The target is the plasmid stabilization system protein of Xenorhabdus innexi.

Target sequence: MTMHVIWEDKAISDRLGIFEGLYQHNPRAAEDTDEVFEDKVGLLETNPLLGVANPHSKGRVLKLKSIPFNIYYDEQGRTVRIMRILHQKRQYP

Starting minibinder sequence: DEKENSIKKLAMLLEIVIIREVRKSKRELSDAQKEKLEKEVEKIAASGKDYNEAKEEILKHVKKALA

Predicted structure:
């Protein structure tokens, strides 16, 4: 069963900002980081419960190990909604 | 203007998709091929497709250009 993945505007902006910030200094790192985002979000198409439930807000958090980012998403019905991609050192949530 | 911002953001994501696919191929695009793909990006980004639909469509064009 494959979920339909939707990217919210803020998540798109987060993803673009991360790429642009890295690309100026290390184009390969920017490309590698964005590929991890694509690959991990792709896993949510078949494993929407992969992230842990967020105790402080709605949705789930997929905590990435290979790069220092969290993907914040919600799943309802057959849709996964990507809400934010934030650096793990951000003080919330 | 909000719709225009969303179209611009989607177009920028599609350019990133192209960058990654070209790197994986270890090939280069000619200037003519880059220009054609940029026109396709603009068309697809304005078409009302979501990111995944737009990505699948632009990848078809990229793979054809690299063939």
């Amino acid at each position: 069963m494959t979920m339909h993945v939707i990217w919210e505007d803020k998540a798109i902006s987060d993803r673009l900002g991360i790429f642009e910030g890295l690309y100026q200094h290390n184009p390969r790192a920017a490309e590698d980081t964005d590929e991890v985002f694509e690959d991990k979000v792709g896993l949510l198409e078949t494993n929407p419960l992969l992230g842990v439930a967020n105790p402080h807000s709605k949705g789930r958090v997929l905590k990435l190990k290979s790069i220092p980012f969290n993907i914040y998403y919600d799943e309802q019905g057959r849709t996964v909604r990507i809400m934010r991609i934030l650096h793990q050192k951000r003080q919330y949530p | 203007d909000e719709k225009e911002n969303s179209i611009k953001k989607l177009a920028m994501l599609l350019e990133i998709v192209i960058i990654r696919e070209v790197r994986k191929s270890k090939r280069e695009l000619s200037d003519a091929q880059k220009e054609k793909l940029e026109k396709e990006v603009e068309k697809i980004a304005a078409s009302g497709k979501d990111y995944n639909e737009a990505k699948e469509e632009i990848l078809k064009h990229v793979k054809k250009a690299l063939a």

All structures and binding effects described here are computed rather than measured, and they may be mistaken.

## Variant 1: positions 6, 13, 50 and 51

The binder replacements S6→I, L13→Q, D50→E and Y51→G are together computed to be strongly unfavorable. In the parent sequence, the best design so far, binder L13 rests against target I12, R15 and L16, while binder Y51 lies on target W7 and hydrogen-bonds to target R15 and E38. The variant docks differently, and none of its new residues holds a contact. Losing those two hydrophobic side chains is a plausible cause.

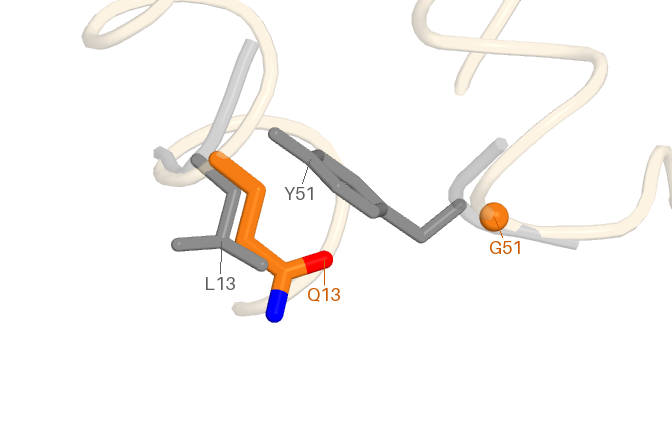
Y51→G and L13→Q with the old binder laid onto the new pose, old side chains gray and new orange; target residues, elsewhere blue, are too distant to appear. Only one of the repeated predictions is pictured each time, with dashes for its possible hydrogen bonds; a bond that most other predictions lack is treated as absent in the text.

## Variant 2: positions 9, 13, 20 and 51

Combining K9→L, L13→D, R20→F and Y51→H is computed to be highly unfavorable. No reliable binding geometry emerges. The set removes the charges that pair binder K9 with target D9 and binder R20 with target D34 and E38, and it puts a carboxylate where leucine meets a largely nonpolar patch. These effects cannot be separated.

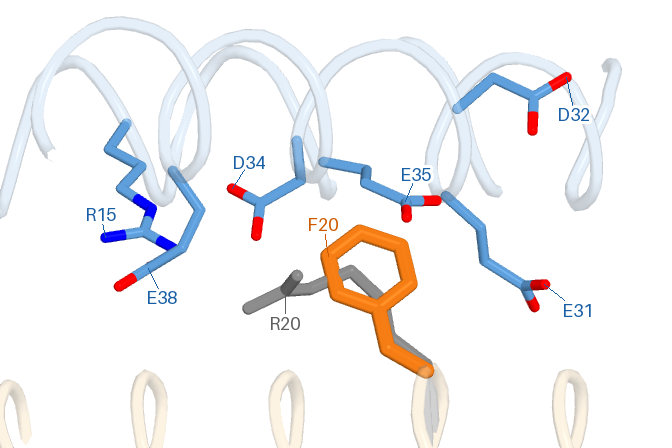
R20→F overlaid on the parent pose, near target R15, D34, E35 and E38.

## Variant 3: position 34

On its own, K34→F is computed to be very unfavorable. Neither side chain at this site in the binder's second helix makes lasting contact with the target. Elsewhere, binder R20 loses its salt bridge to target E38, but the contacts do not explain why.

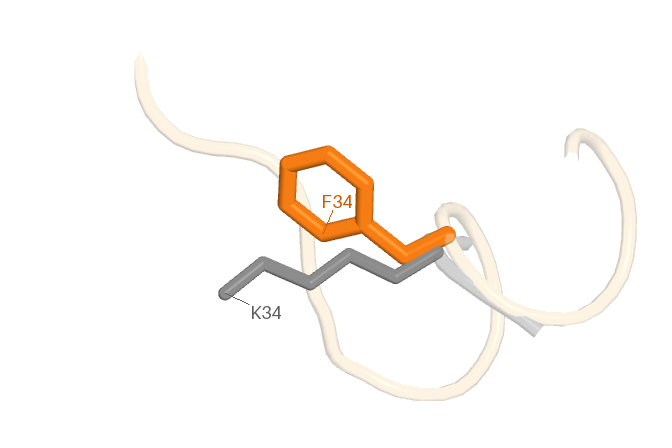
K34→F, with no target residue near enough to draw.

## Variant 4: positions 19, 20, 23 and 24

The set I19→V, R20→N, R23→K and K24→G is computed to be unfavorable by a wide margin. On the parent's first helix, R20, R23 and K24 form salt bridges with an acidic strip of the target: E31, D34, E35 and E38. The variant keeps only one of these positive charges and cannot be placed with confidence, which suggests that charge complementarity helps to position the helix.

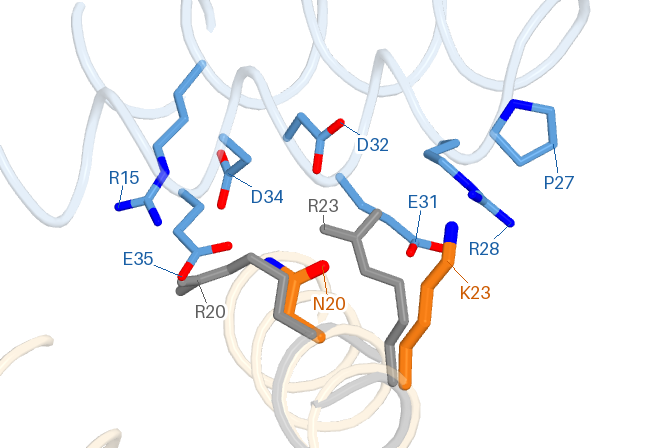
R20→N and R23→K on the parent pose, facing target E31, D32, D34 and E35.

## Variant 5: positions 9, 19, 23 and 51

Together, K9→V, I19→M, R23→Q and Y51→Q are computed to be strongly unfavorable. The binding mode is uncertain. Glutamine can form hydrogen bonds, but it supplies neither the charge that binder R23 offers target E31 nor the ring that binder Y51 sets against target W7.

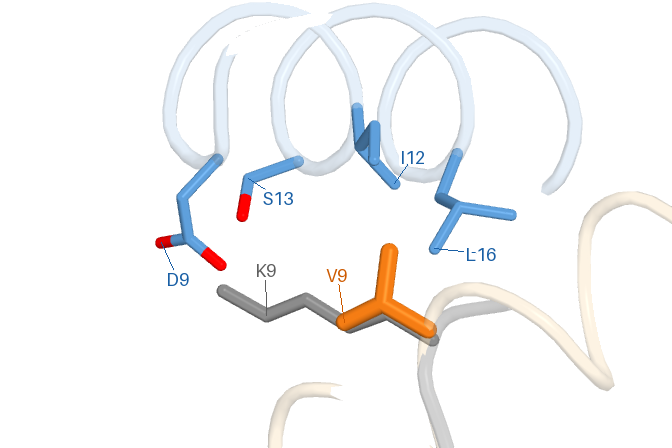
K9→V on the parent pose, beside target D9, I12, S13 and L16.

## Variant 6: position 16

The single replacement I16→D is computed to be severely unfavorable. Binder I16 sits against target F19 and D34, whereas the aspartate variant finds no dependable pose. A carboxylate here probably pays twice, shedding water beside an aromatic ring and approaching another negative charge.

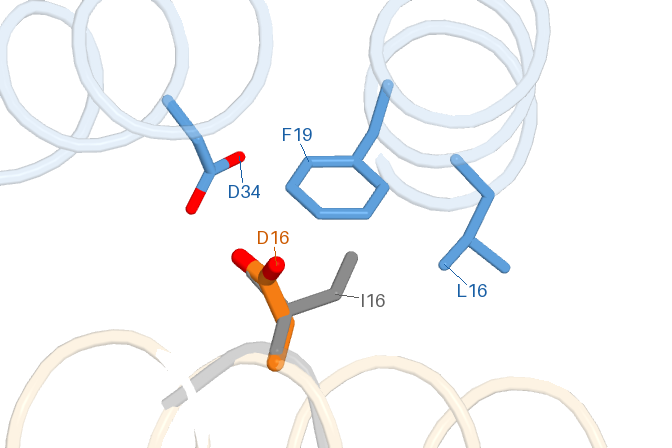
I16→D on the parent pose, among target L16, F19 and D34.

## Variant 7: positions 6, 12, 16 and 20

A variant bearing S6→Q, M12→L, I16→T and R20→Q is computed to be far less favorable than the parent sequence. Its placement is unresolved. Threonine adds polarity at the site facing target F19, and glutamine cannot reproduce the salt bridges of binder R20. Either could contribute.

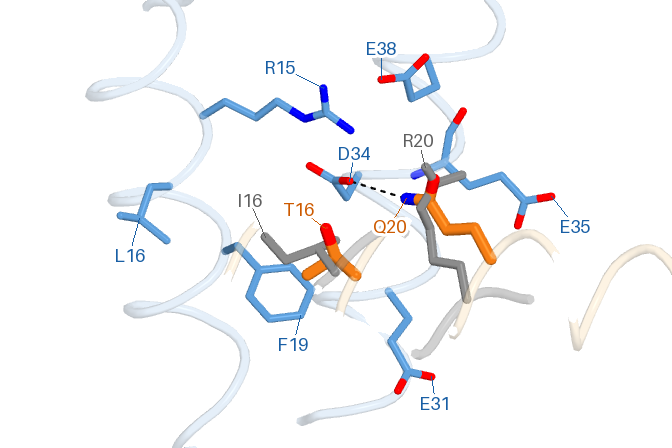
R20→Q and I16→T with target L16, F19, D34, E35 and E38.

## Variant 8: positions 12, 16, 24 and 50

The net effect of M12→R, I16→L, K24→A and D50→S is computed to be about neutral, and the parent sequence is kept. The pose nevertheless changes. Binder residue 12 leaves target L16 for a salt bridge with target E38, and binder residue 16 moves from target F19 and D34 to target I12, R15 and L16. These contacts may offset losses such as the salt bridge from binder K24 to target E35.

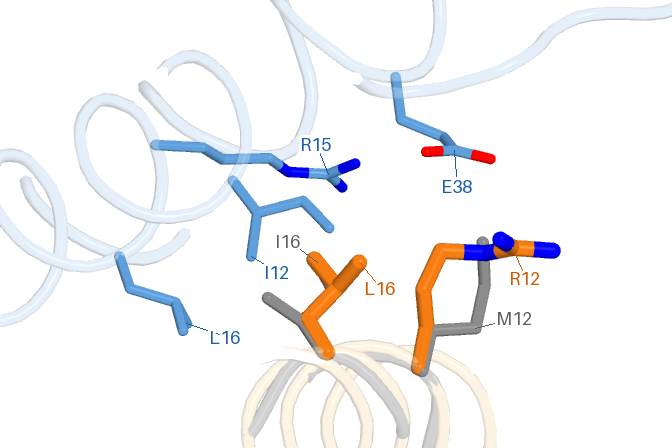
I16→L and M12→R with target I12, R15, L16 and E38, the old binder laid onto the new pose.

## Variant 9: position 23

R23→W is computed to be strongly unfavorable. Tryptophan lies against target R28 and E31 but cannot keep arginine's salt bridge to the latter. Binder R20 also loses its pairing with target E38, and binder I16 its contact with target D34. A positive charge here appears to be worth more than a broad ring, despite the like charge of target R28 nearby.

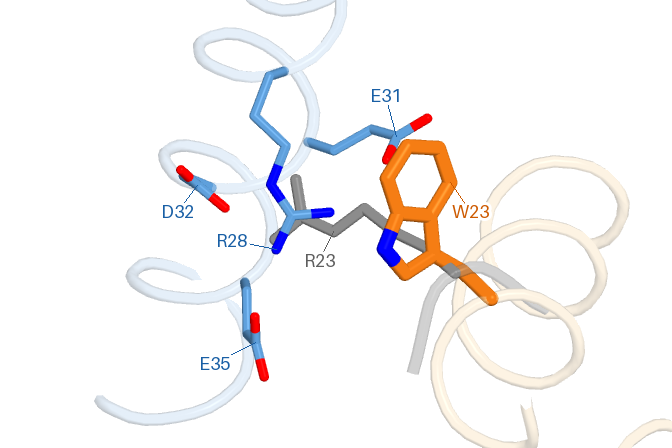
R23→W beside target R28, E31, D32 and E35.

## Variant 10: position 51

In the binder's third helix, Y51→M is computed to be highly unfavorable. Methionine still touches target W7 and also reaches target I12, but the hydrogen bonds to target R15 and E38 disappear. Nonpolar contact alone seems a poor substitute for tyrosine's combination of a rigid ring and a hydroxyl group.

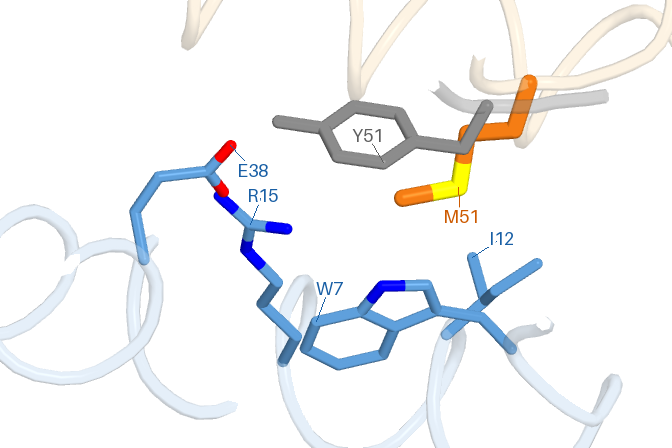
Y51→M among target W7, I12, R15 and E38.

## Variant 11: positions 9, 20, 23 and 55

Introducing K9→R, R20→M, R23→Y and K55→M is computed to be very unfavorable. No well-defined complex results. Binder position 9 stays positive, but the other three lose the charges that engage target E31, D34 and E38, again pointing to the acidic strip as an anchor.

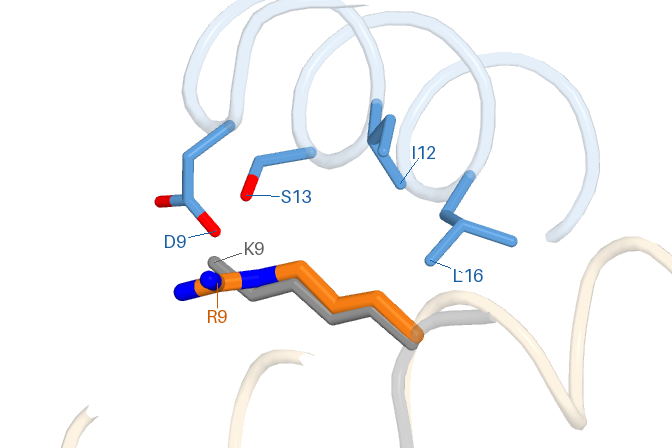
K9→R on the parent pose, near target D9, I12, S13 and L16.

## Variant 12: positions 19, 24, 51 and 55

As a group, I19→R, K24→N, Y51→R and K55→R are computed to be strongly unfavorable. The pose is too uncertain to assign contacts. In the parent geometry, binder R51 would sit near the like charge of target R15, and binder N24 could form no salt bridge with target E35. Positive charge probably helps only where it is suitably placed.

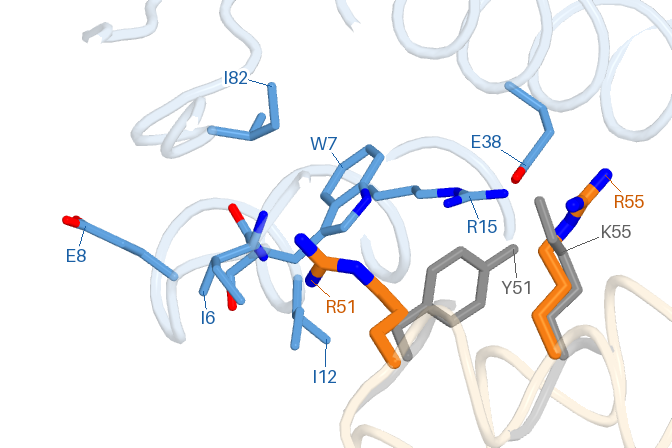
Y51→R and K55→R on the parent pose, with target W7, I12, R15 and E38.

## Variant 13: position 9

Taken alone, K9→L is computed to be favorable, and it enters the parent sequence. Lysine forms a salt bridge with target D9, hydrogen-bonds to target S13 and touches target I12 and L16; leucine merely rests against target D9. Elsewhere, however, binder S6 gains a hydrogen bond to target D9, binder I16 reaches target L16, and binder I19 meets target F19. The first helix may settle better along its length, repaying the lost ion pair. The same replacement is present in variant 2, where its companions mask any benefit.

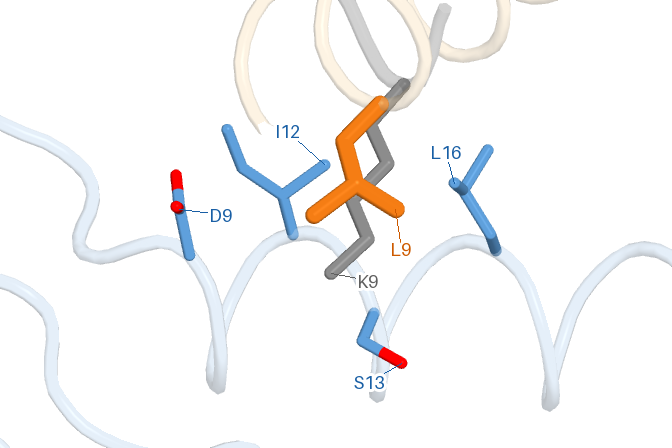
K9→L beside target D9, I12, S13 and L16.

## Variant 14: positions 11, 12, 16 and 26

Adding A11→S, M12→E, I16→V and K26→G is computed to be favorable, and all four are carried forward. Binder V16 keeps isoleucine's contacts with target F19 and D34 but gives up target L16. Binder E12 lies on target L16 as methionine does, although it brings a like charge near target E20. Binder positions 11 and 26 have no persistent target partner. The contacts do not account for the gain, and no single replacement can be credited.

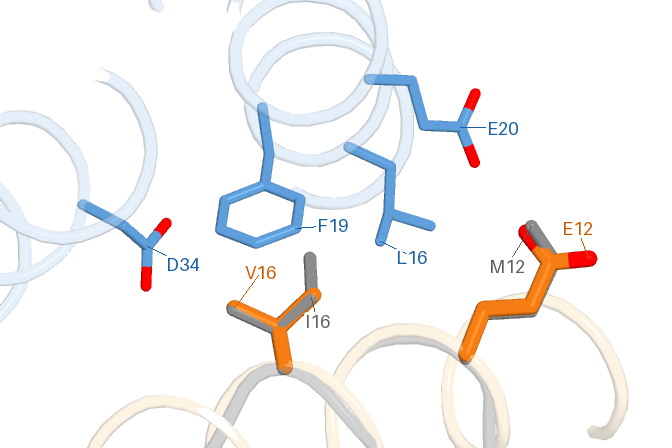
I16→V and M12→E with target L16, F19, E20 and D34.

## Variant 15: position 3

K3→R is computed to make essentially no difference and is not retained. Neither residue engages the target from this site near the binder's amino terminus, and the charge is conserved. Binder R20 loses some contact with target E35, at no evident cost.

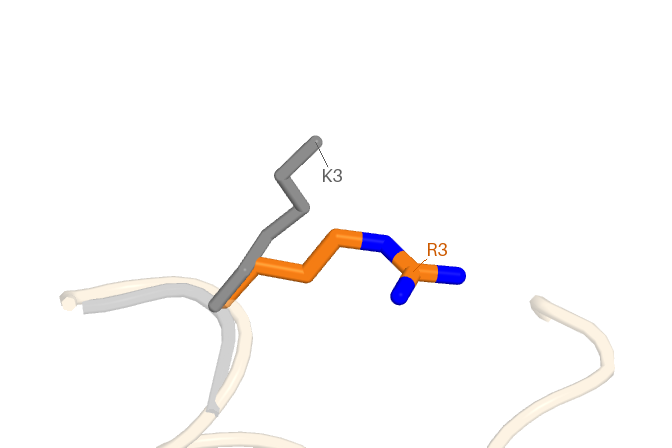
K3→R, with no target residue within drawing distance.

## Variant 16: positions 9, 19, 51 and 55

The combination L9→M, I19→V, Y51→F and K55→R is computed to be unfavorable. Binder F51 keeps a ring on target W7 but, lacking the hydroxyl, makes no hydrogen bonds to target R15 and E38. Binder V19 falls short of target F19, and binder R20 loses its salt bridges to target E35 and E38. These losses apparently outweigh the added packing of binder M9 against target L16 and binder R55 against target E38.

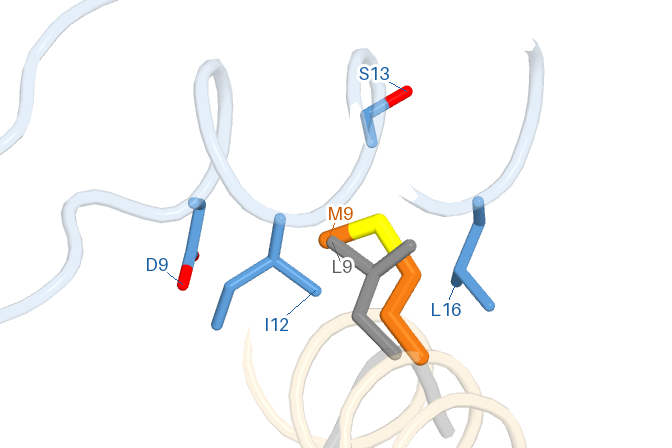
L9→M next to target D9, I12, S13 and L16.

## Variant 17: position 12

By itself, E12→V is computed to be strongly unfavorable. Valine preserves the contact with target L16 and removes the like charge near target E20. Yet binder V16 parts from target D34, and binder I19 from target F19 and E31. A short, β-branched side chain may seat this stretch of helix less well than the longer glutamate or methionine.

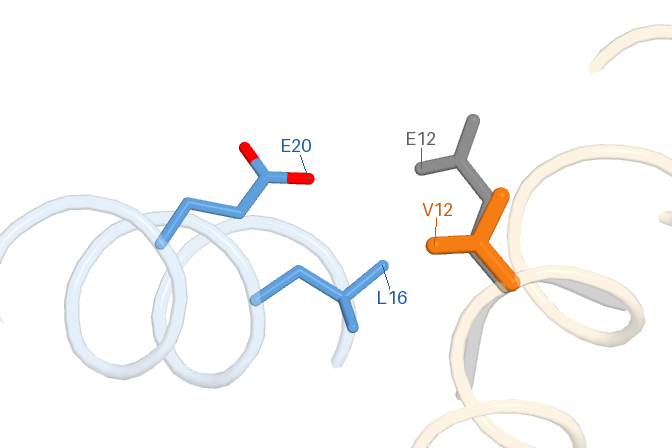
E12→V with target L16 and E20.

## Variant 18: positions 12, 20, 24 and 55

Jointly, E12→M, R20→K, K24→R and K55→R are computed to be roughly neutral, so the parent sequence stands. Binder M12 stays on target L16, binder K20 pairs with target D34 and E35, and binder R55 pairs with target E38. The salt bridges from binder position 20 to target E38 and from binder position 24 to target E35 are among the contacts lost. Individual ion pairs thus seem dispensable when the binder's face remains basic.

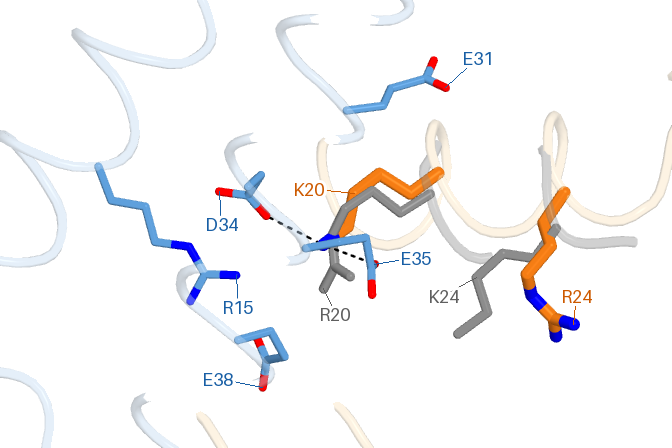
R20→K and K24→R opposite target R15, E31, D34, E35 and E38.

## Variant 19: positions 20, 23, 24 and 55

The replacements R20→D, R23→V, K24→D and K55→E are computed to be severely unfavorable. All four parent residues form salt bridges with the target's acidic strip, and the variant has no credible pose. Reversing three charges and removing the fourth most likely turns attraction into repulsion.

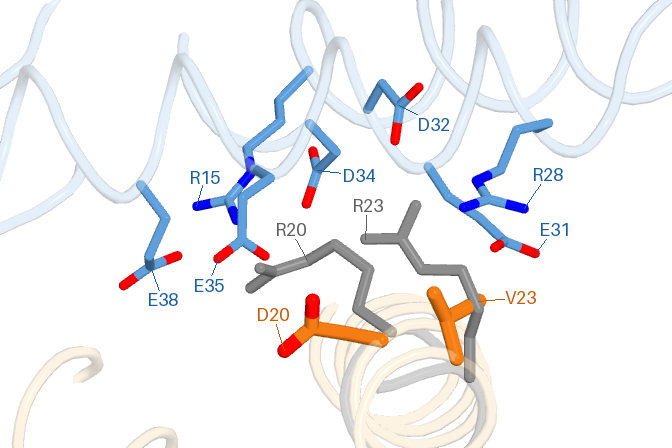
R20→D and R23→V on the parent pose, facing target E31, D32, D34, E35 and E38.

## The resulting design

The best design overall is variant 14, which carries K9→L, A11→S, M12→E, I16→V and K26→G. It is predicted to bind more favorably than the starting design, and its interface is modelled with confidence.

Final sequence: DEKENSIKLLSELLEVVIIREVRKSGRELSDAQKEKLEKEVEKIAASGKDYNEAKEEILKHVKKALA

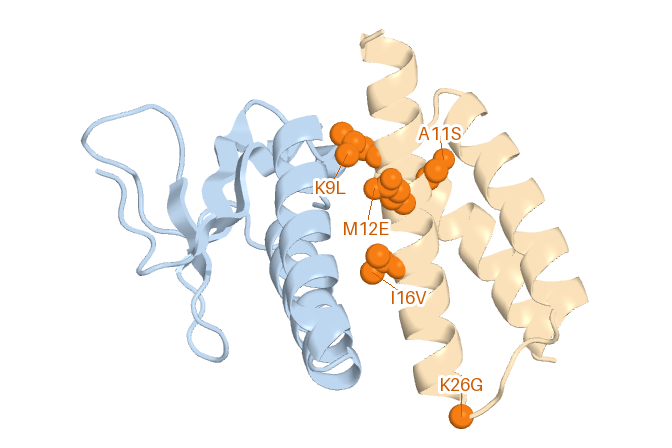
The final complex, with the target pale blue, the binder pale orange and the side chains that differ from the start as orange spheres.

## What the predictions favor

The predictions favor a first helix that is nonpolar in its middle and basic toward its end. Leucine is preferred to lysine at binder position 9, and binder L13, V16 and I19 cover target I12, L16 and F19. Glutamate or methionine suits binder position 12. Positive side chains at binder positions 20, 23 and 24, joined by 55 on the third helix, meet the target's acidic strip from E31 to E38, although only position 23 is tested alone. Tyrosine is favored at binder position 51, where it both covers target W7 and hydrogen-bonds to target R15 and E38.

In the binder, the predictions argue against aspartate at 16, valine at 12, tryptophan at 23, loss of the tyrosine at 51, and neutralizing or reversing the basic cluster. They also disfavor phenylalanine at 34, so even a position away from the interface cannot be assumed free to vary.